# Antibody substitutions at the surface of SdhE

The target is the FAD assembly factor SdhE from Alphaproteobacteria, which helps attach flavin to succinate dehydrogenase. The site is largely helical, combining the C-terminal stretch with an earlier helix and a nearby loop.

Target sequence: MQNIETKRKQLLYRSTHRGCKETDILIGEFAEKYIPSFSLQELLDYERVLEIDDVILYDLICEKISPEDSLVDSKIIKLIINFNRIRINAA

Starting antibody Fv: VH: QVQLQESGPGLVKPSETLSLTCSVSGGSKSVPFWTWIRQPPGKGLEWVGYILDSGRTAYNPSLKSRITISVAPSKNHFSLELTSMTAADTAVYYCARAGLESAGGPDYWGQGTLVTVSS VL: DIVMTQSPVSLPVTPGEPASISCNSSQSLSKYSGLIFIDWYLQKPGQSPKLMIYLNSDRAFGVPDRFSGSGSGTDFTLKISRVEAEDVGVYYCMQTAQLPHTFGPGTRVDIK

H: and L: mark the binder's heavy and light chains, and unprefixed residues belong to the target. Numbering is sequential along each chain. All structures and binding effects here come from computation, not measurement. Each mutant is built on the running best and compared with it, beginning with the starting Fv.

## Light-chain contacts and the heavy-chain loops

Problem: What does L:F37Y, in CDR-L1, do to binding?

Solution: Predicted affinity increases greatly, and this mutant becomes the running best. The phenylalanine packs on R85. Tyrosine keeps that contact while also packing on E63 and hydrogen bonding to it. The added hydroxyl probably explains the gain, since it suits a carboxylate and leaves the ring intact. Elsewhere, L:D58 gains a salt bridge with K78, and L:Y32 loses packing on K64.

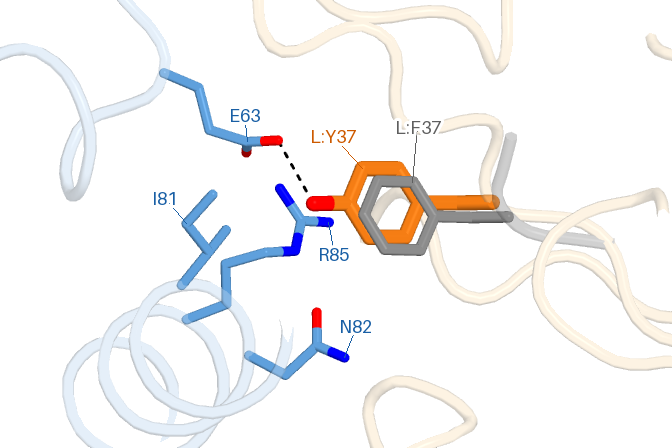
L:F37Y near E63, I81, N82 and R85, with the old side chain gray, the new one orange and target residues blue. These views use one predicted model apiece and draw its polar contacts as dashes; the text follows the consensus of the predictions, so the two can differ.

Problem: How does H:L100K, in CDR-H3, fare?

Solution: It is expected to be a much weaker binder and is set aside. The leucine packs on Y34, L79, N82 and F83, and its backbone hydrogen bonds to N82. The mutant has no reliable modelled pose, but this mostly hydrophobic patch is plausibly a poor home for a charge.

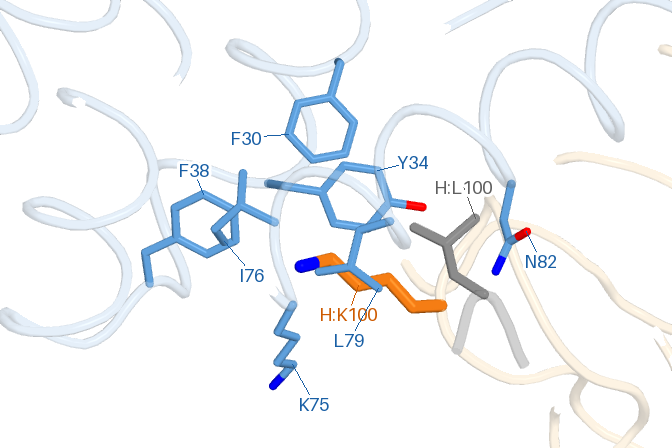
H:L100K overlaid on the earlier pose, near F30, Y34, L79 and N82.

Problem: What follows from H:V31A + H:L52F, in CDR-H1 and CDR-H2?

Solution: Predicted affinity is about the same, so the running best stands. Valine only grazes K33 and Y34, whereas alanine packs on K33 and makes a backbone hydrogen bond to Y34. H:L52 rests on R87 and A90, and its replacement on E29, K33, F83 and A90. H:R56 trades its hydrogen bonds for a salt bridge with E29, and the L:D58 bridge disappears. Gains and losses may cancel.

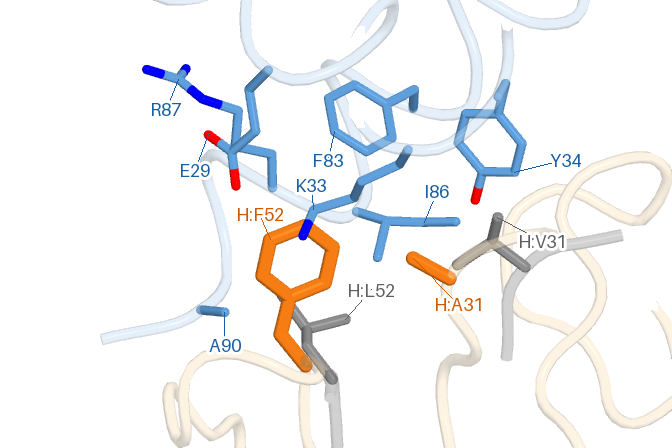
H:V31A + H:L52F with E29, K33, Y34, F83, R87 and A90.

Problem: What is the effect of L:Y37A + L:L55M, in CDR-L1 and CDR-L2?

Solution: The pair is predicted to destabilize the complex and is dropped. Alanine gives up the hydrogen bond and packing with E63 and hardly reaches R85. Both residues at L:55 touch the target only lightly. H:Y50 also loses its hold on I86. Removing the tyrosine is the likelier cause, although the substitutions are not separated.

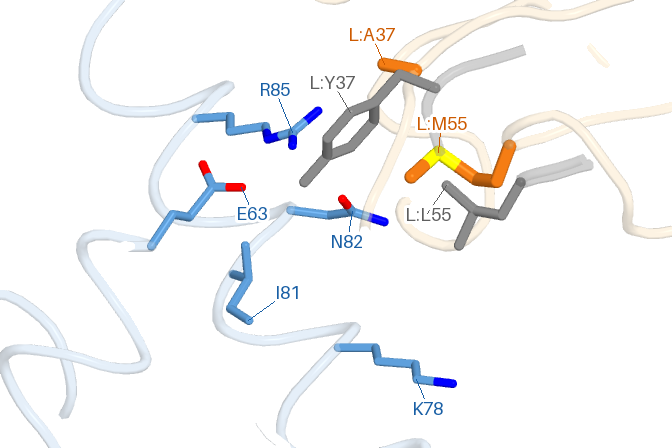
L:Y37A + L:L55M with E63, K78, N82 and R85.

## CDR-H2 and CDR-L1

Problem: How does H:A58L, in CDR-H2, affect the complex?

Solution: It is expected to hurt and is not kept. Leucine, like alanine, only brushes N89 and A90. Meanwhile, H:Y50 and H:R56 lose hydrogen bonds to the backbones of I86 and R87, respectively. The extra bulk may disturb these neighbors without adding useful packing.

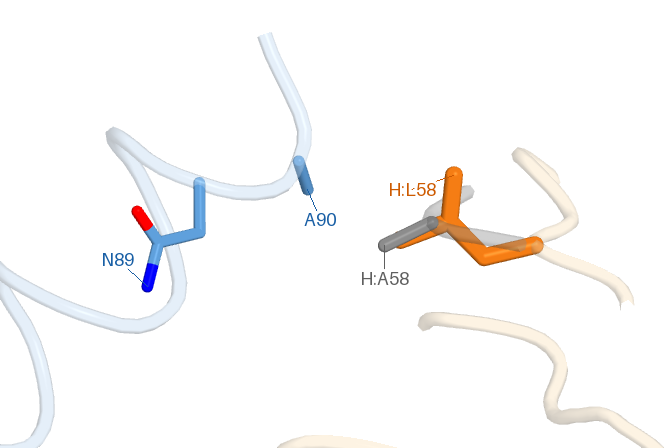
H:A58L beside N89 and A90.

Problem: What happens with H:R56Y + L:Y32L, in CDR-H2 and CDR-L1?

Solution: This mutant is predicted to bind far more weakly and is discarded. The arginine packs on A90 and A91 and hydrogen bonds to the backbones of R87 and A90, despite the like charge of R87. L:Y32 only skims E63 through S66. Tyrosine may be unable to replace the arginine's several donor groups, but without a dependable pose the cause stays uncertain.

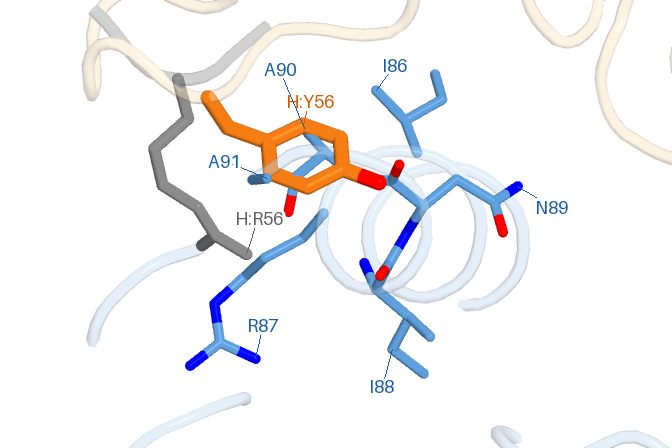
H:R56Y overlaid on the earlier pose, near I86 through A91.

Problem: How does H:Y50T + L:L35V, in the same loops, compare?

Solution: Predicted affinity decreases sharply, leaving the running best in place. H:Y50 packs on I86 and hydrogen bonds to its backbone, while L:L35 packs on K78 and I81. Both replacements are shorter and branch near the backbone, so either could fall short of its partners. No trustworthy pose emerges to check this.

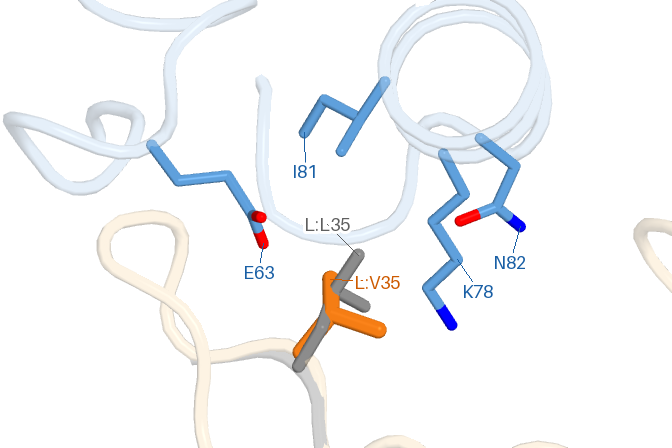
L:L35V overlaid on the earlier pose, near E63, K78, I81 and N82.

Problem: What does L:S33T, in CDR-L1, change?

Solution: Predicted binding is essentially unchanged, and serine stays. Serine packs on E63 and hydrogen bonds to it. Threonine lacks that bond here but packs on both E63 and I81, while L:K31 loses packing on E63. The added methyl group may offset the losses.

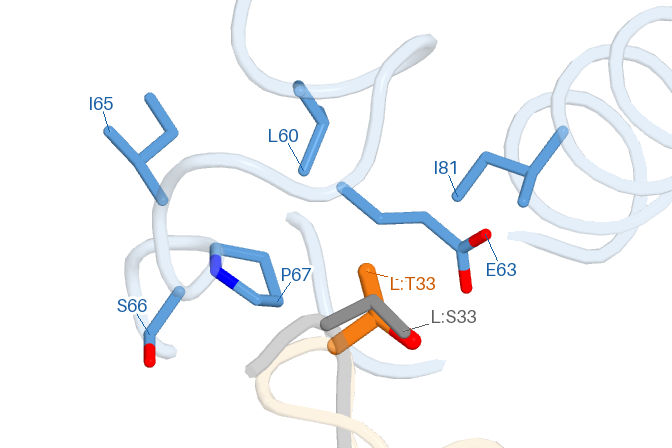
L:S33T with E63, I65, S66 and I81.

Problem: What is the result of L:L35A, also in CDR-L1?

Solution: It is predicted to destabilize the complex severely and is rejected. Alanine loses the leucine's packing on K78 and I81 and only grazes E63. The L:D58 salt bridge goes, and H:R56 again exchanges its hydrogen bonds for a bridge to E29. Leucine's reach seems important for covering I81 and the aliphatic stem of K78.

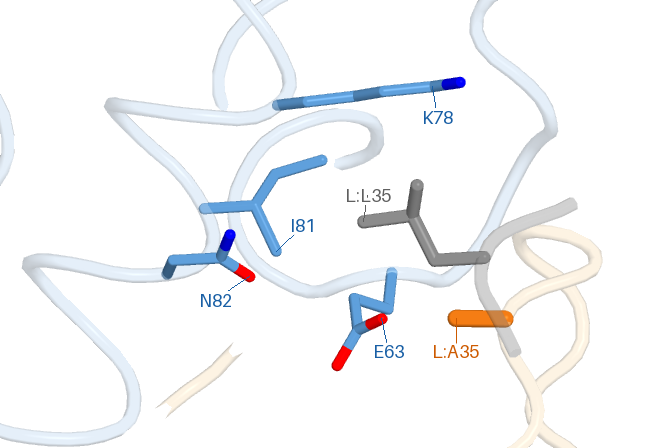
L:L35A with E63, K78, I81 and N82.

## CDR-H3 and the surrounding loops

Problem: How does H:L100G, in CDR-H3, fare?

Solution: It is expected to be a far weaker binder, so leucine remains. Glycine has no side chain to lay against Y34, L79 and F83, and it may loosen the loop. Its pose cannot be modelled with confidence. Together with the lysine mutant, this suggests that the position needs hydrophobic bulk.

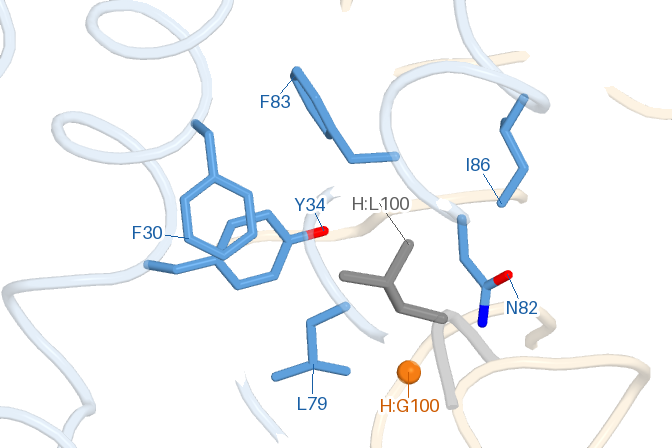
H:L100G overlaid on the earlier pose, near Y34, L79, N82 and F83.

Problem: What comes of H:F33M + L:S33T, in CDR-H1 and CDR-L1?

Solution: Predicted affinity decreases, and neither substitution is kept. Phenylalanine packs on F83 and I86, but methionine holds only I86. Threonine retains the E63 hydrogen bond this time and adds packing on I81. Because L:S33T alone is neutral, the lost aromatic ring is the probable cause.

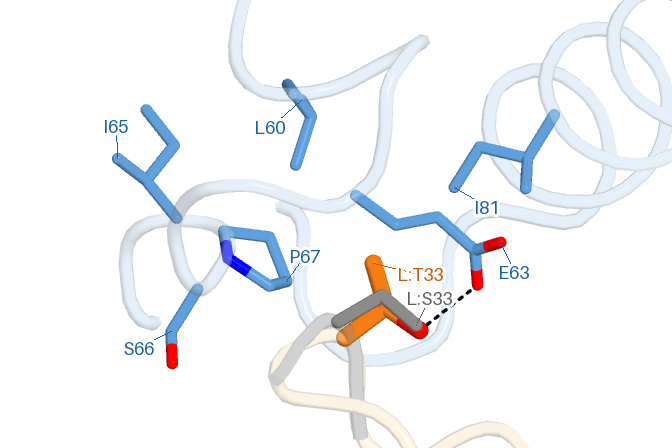
L:S33T in the double mutant, with E63, I65, S66 and I81.

Problem: What does H:R56M + H:T57D, both in CDR-H2, do?

Solution: The mutant is predicted to bind much more weakly and is set aside, with no reliable pose. Methionine cannot donate the arginine's side-chain hydrogen bonds. H:T57 bonds to A91 backbone to backbone, which aspartate could also do, but its charge might repel the target's terminal carboxylate. Either substitution could be responsible.

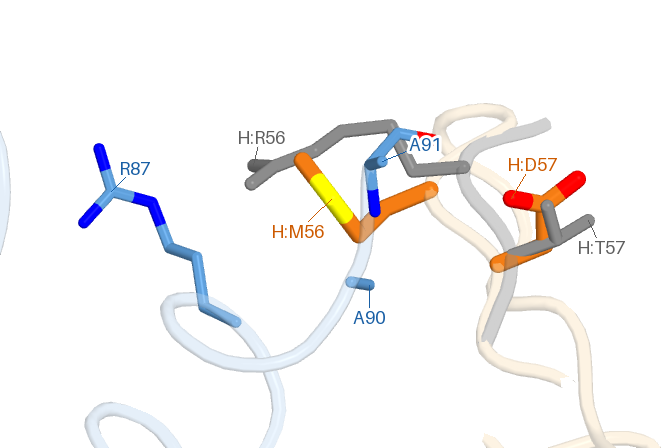
H:R56M + H:T57D overlaid on the earlier pose, near R87, A90 and A91.

Problem: How does H:P106F + L:Y32G, in CDR-H3 and CDR-L1, perform?

Solution: It is expected to hurt considerably and is dropped. Neither residue at H:106 makes steady target contact, and glycine, like tyrosine, only skims the E63 loop. L:S33 gains a backbone hydrogen bond with E63, but H:Y50 loses I86 and H:L100 loses its bond to N82. Local contacts do not explain this, though removing proline or adding glycine could alter loop shape.

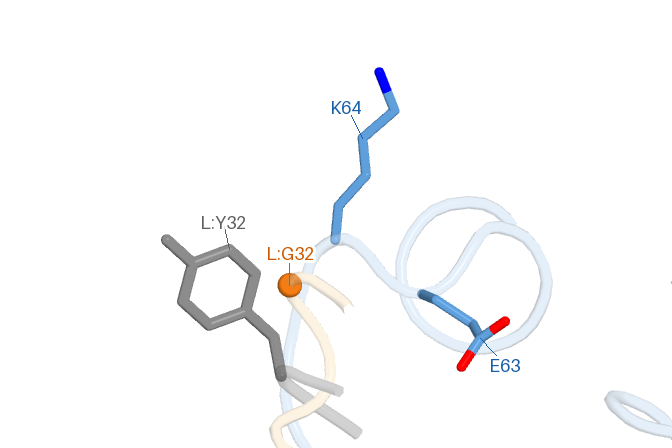
L:Y32G beside E63 and K64.

Problem: What is the effect of L:Q98Y, in CDR-L3?

Solution: The mutant is expected to be a weaker binder, so glutamine stays. Glutamine lightly touches R85, and tyrosine finds no steady partner. H:E101 loses packing on L79, and H:A103 on N82, which suggests an indirect effect on CDR-H3.

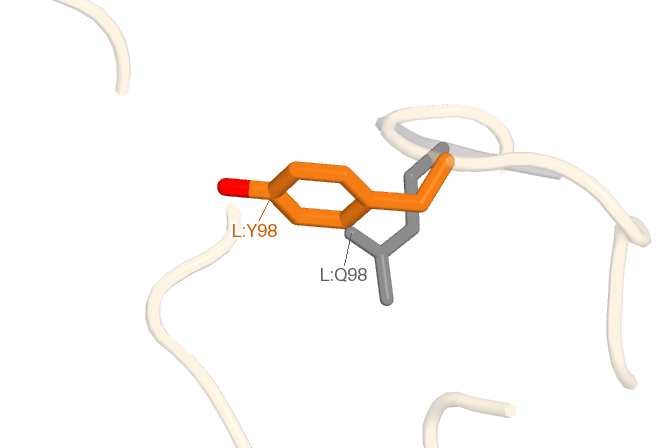
L:Q98Y, with no target residue near enough to draw.

## CDR-L1, CDR-H1 and their neighbors

Problem: What happens with L:S33L, in CDR-L1?

Solution: It is predicted to bind more weakly and is not kept. Leucine loses serine's hydrogen bond and packing with E63 and merely brushes S66, while L:L35 loses I81. Since threonine is tolerated, a small, polar side chain appears to fit best beside this carboxylate.

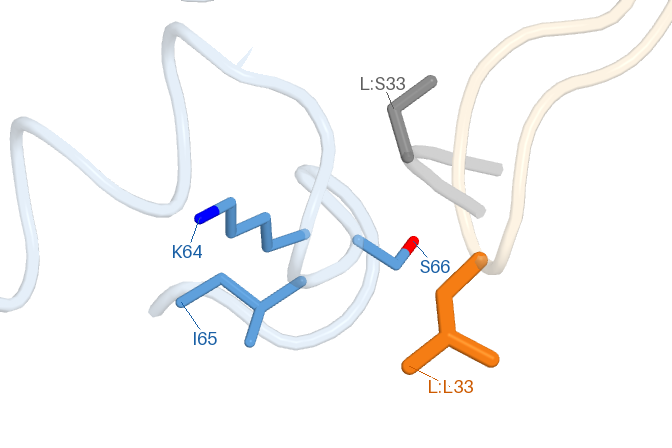
L:S33L near K64, I65 and S66, with the old binder overlaid on the new pose.

Problem: How does H:V31I, in CDR-H1, compare?

Solution: Predicted affinity holds about level, and valine stays. In place of valine's light contact with K33 and Y34 comes a backbone hydrogen bond to Y34, while H:E101 loses a salt bridge with K75. Alanine makes the same backbone bond, so side-chain size seems to matter little here.

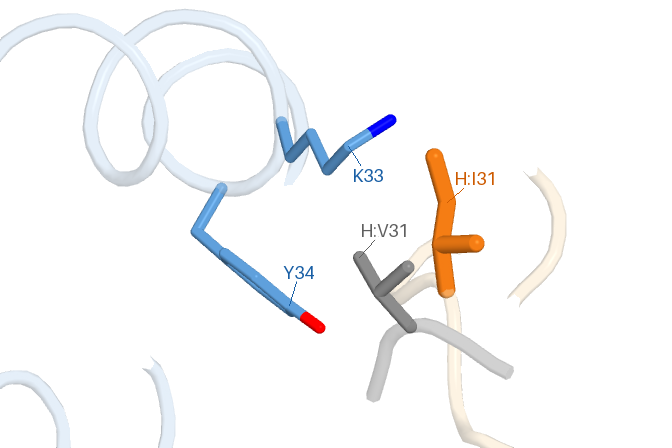
H:V31I beside K33 and Y34.

Problem: What follows from H:P32L + L:Y32P, in CDR-H1 and CDR-L1?

Solution: The pair is predicted to stabilize the complex and becomes the running best. H:P32 has no steady contact, whereas leucine packs on the hydrophobic F83 and I86. The light-chain proline packs on K64, which tyrosine only grazes. L:S33 gains backbone hydrogen bonds with E63 and S66, and H:L100 reaches F30, although packing on N82 and the L:D58 salt bridge are lost. Added hydrophobic contact and a stiffer CDR-L1 could each contribute, and neither is isolated.

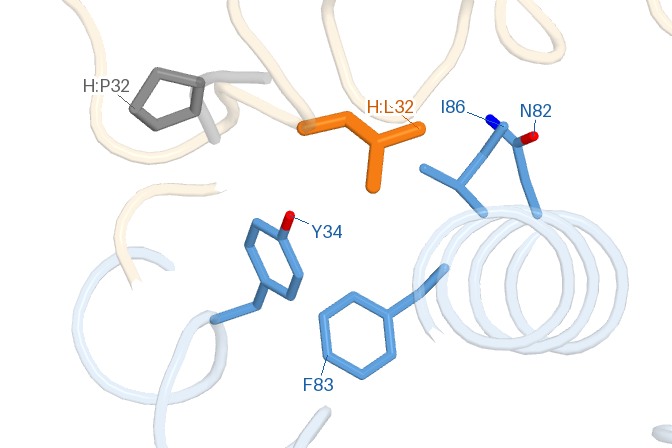
H:P32L near Y34, F83 and I86, with the old binder overlaid on the new pose.

Problem: What does H:F33V + H:A58Y, in CDR-H1 and CDR-H2, do?

Solution: Predicted affinity decreases, and the running best stands. Valine hardly reaches I86, on which phenylalanine packs. Tyrosine packs on A90, improving on alanine's light touch, and CDR-H3 gains contacts with N82. However, H:Y50 loses I86 and H:V31 loses its bond to Y34. Earlier mutants make both the missing ring and the bulk at H:58 plausible causes.

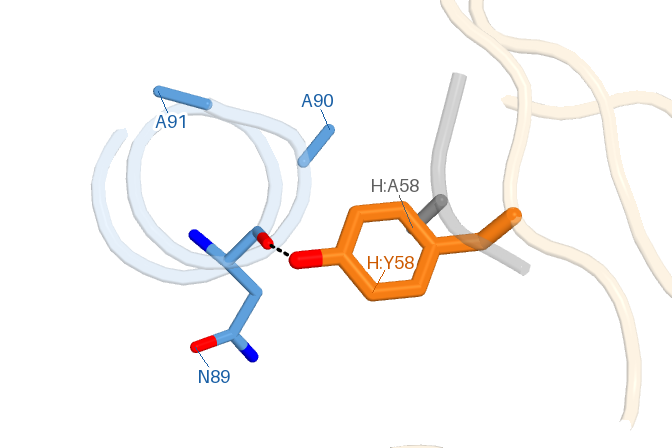
H:A58Y beside N89, A90 and A91.

## The whole interface

The best design carries L:F37Y + H:P32L + L:Y32P. It has a confidently modelled interface and is predicted to bind far more tightly than the starting Fv.

Final sequence: VH: QVQLQESGPGLVKPSETLSLTCSVSGGSKSVLFWTWIRQPPGKGLEWVGYILDSGRTAYNPSLKSRITISVAPSKNHFSLELTSMTAADTAVYYCARAGLESAGGPDYWGQGTLVTVSS VL: DIVMTQSPVSLPVTPGEPASISCNSSQSLSKPSGLIYIDWYLQKPGQSPKLMIYLNSDRAFGVPDRFSGSGSGTDFTLKISRVEAEDVGVYYCMQTAQLPHTFGPGTRVDIK

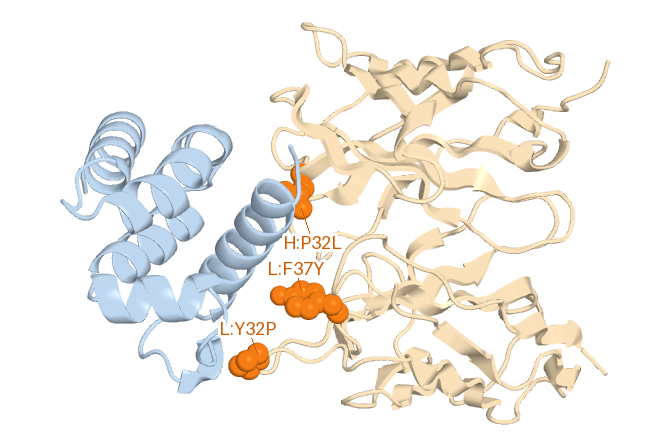
The final complex, with the target pale blue, the binder pale orange and the substituted side chains as orange spheres.

The predictions favor hydrophobic cover for the target's helices. Leucine at H:100 meets F30, Y34, L79 and F83, and leucine at L:35 meets K78 and I81. Around I86, they favor phenylalanine at H:33 and tyrosine at H:50. Leucine at H:32 joins this cluster, with its benefit seen only alongside proline at L:32.

At the polar edges, the predictions favor hydrogen-bond donors. E63 suits tyrosine at L:37 and serine or threonine at L:33. The C-terminal backbone appears to suit arginine at H:56, although that residue is replaced only in double mutants.

H:31 seems tolerant of different aliphatic side chains, and the salt bridge to K78 appears dispensable. The predictions argue against charge or glycine at H:100, a shorter side chain at L:35, leucine at L:33, and added bulk at H:58 or L:98.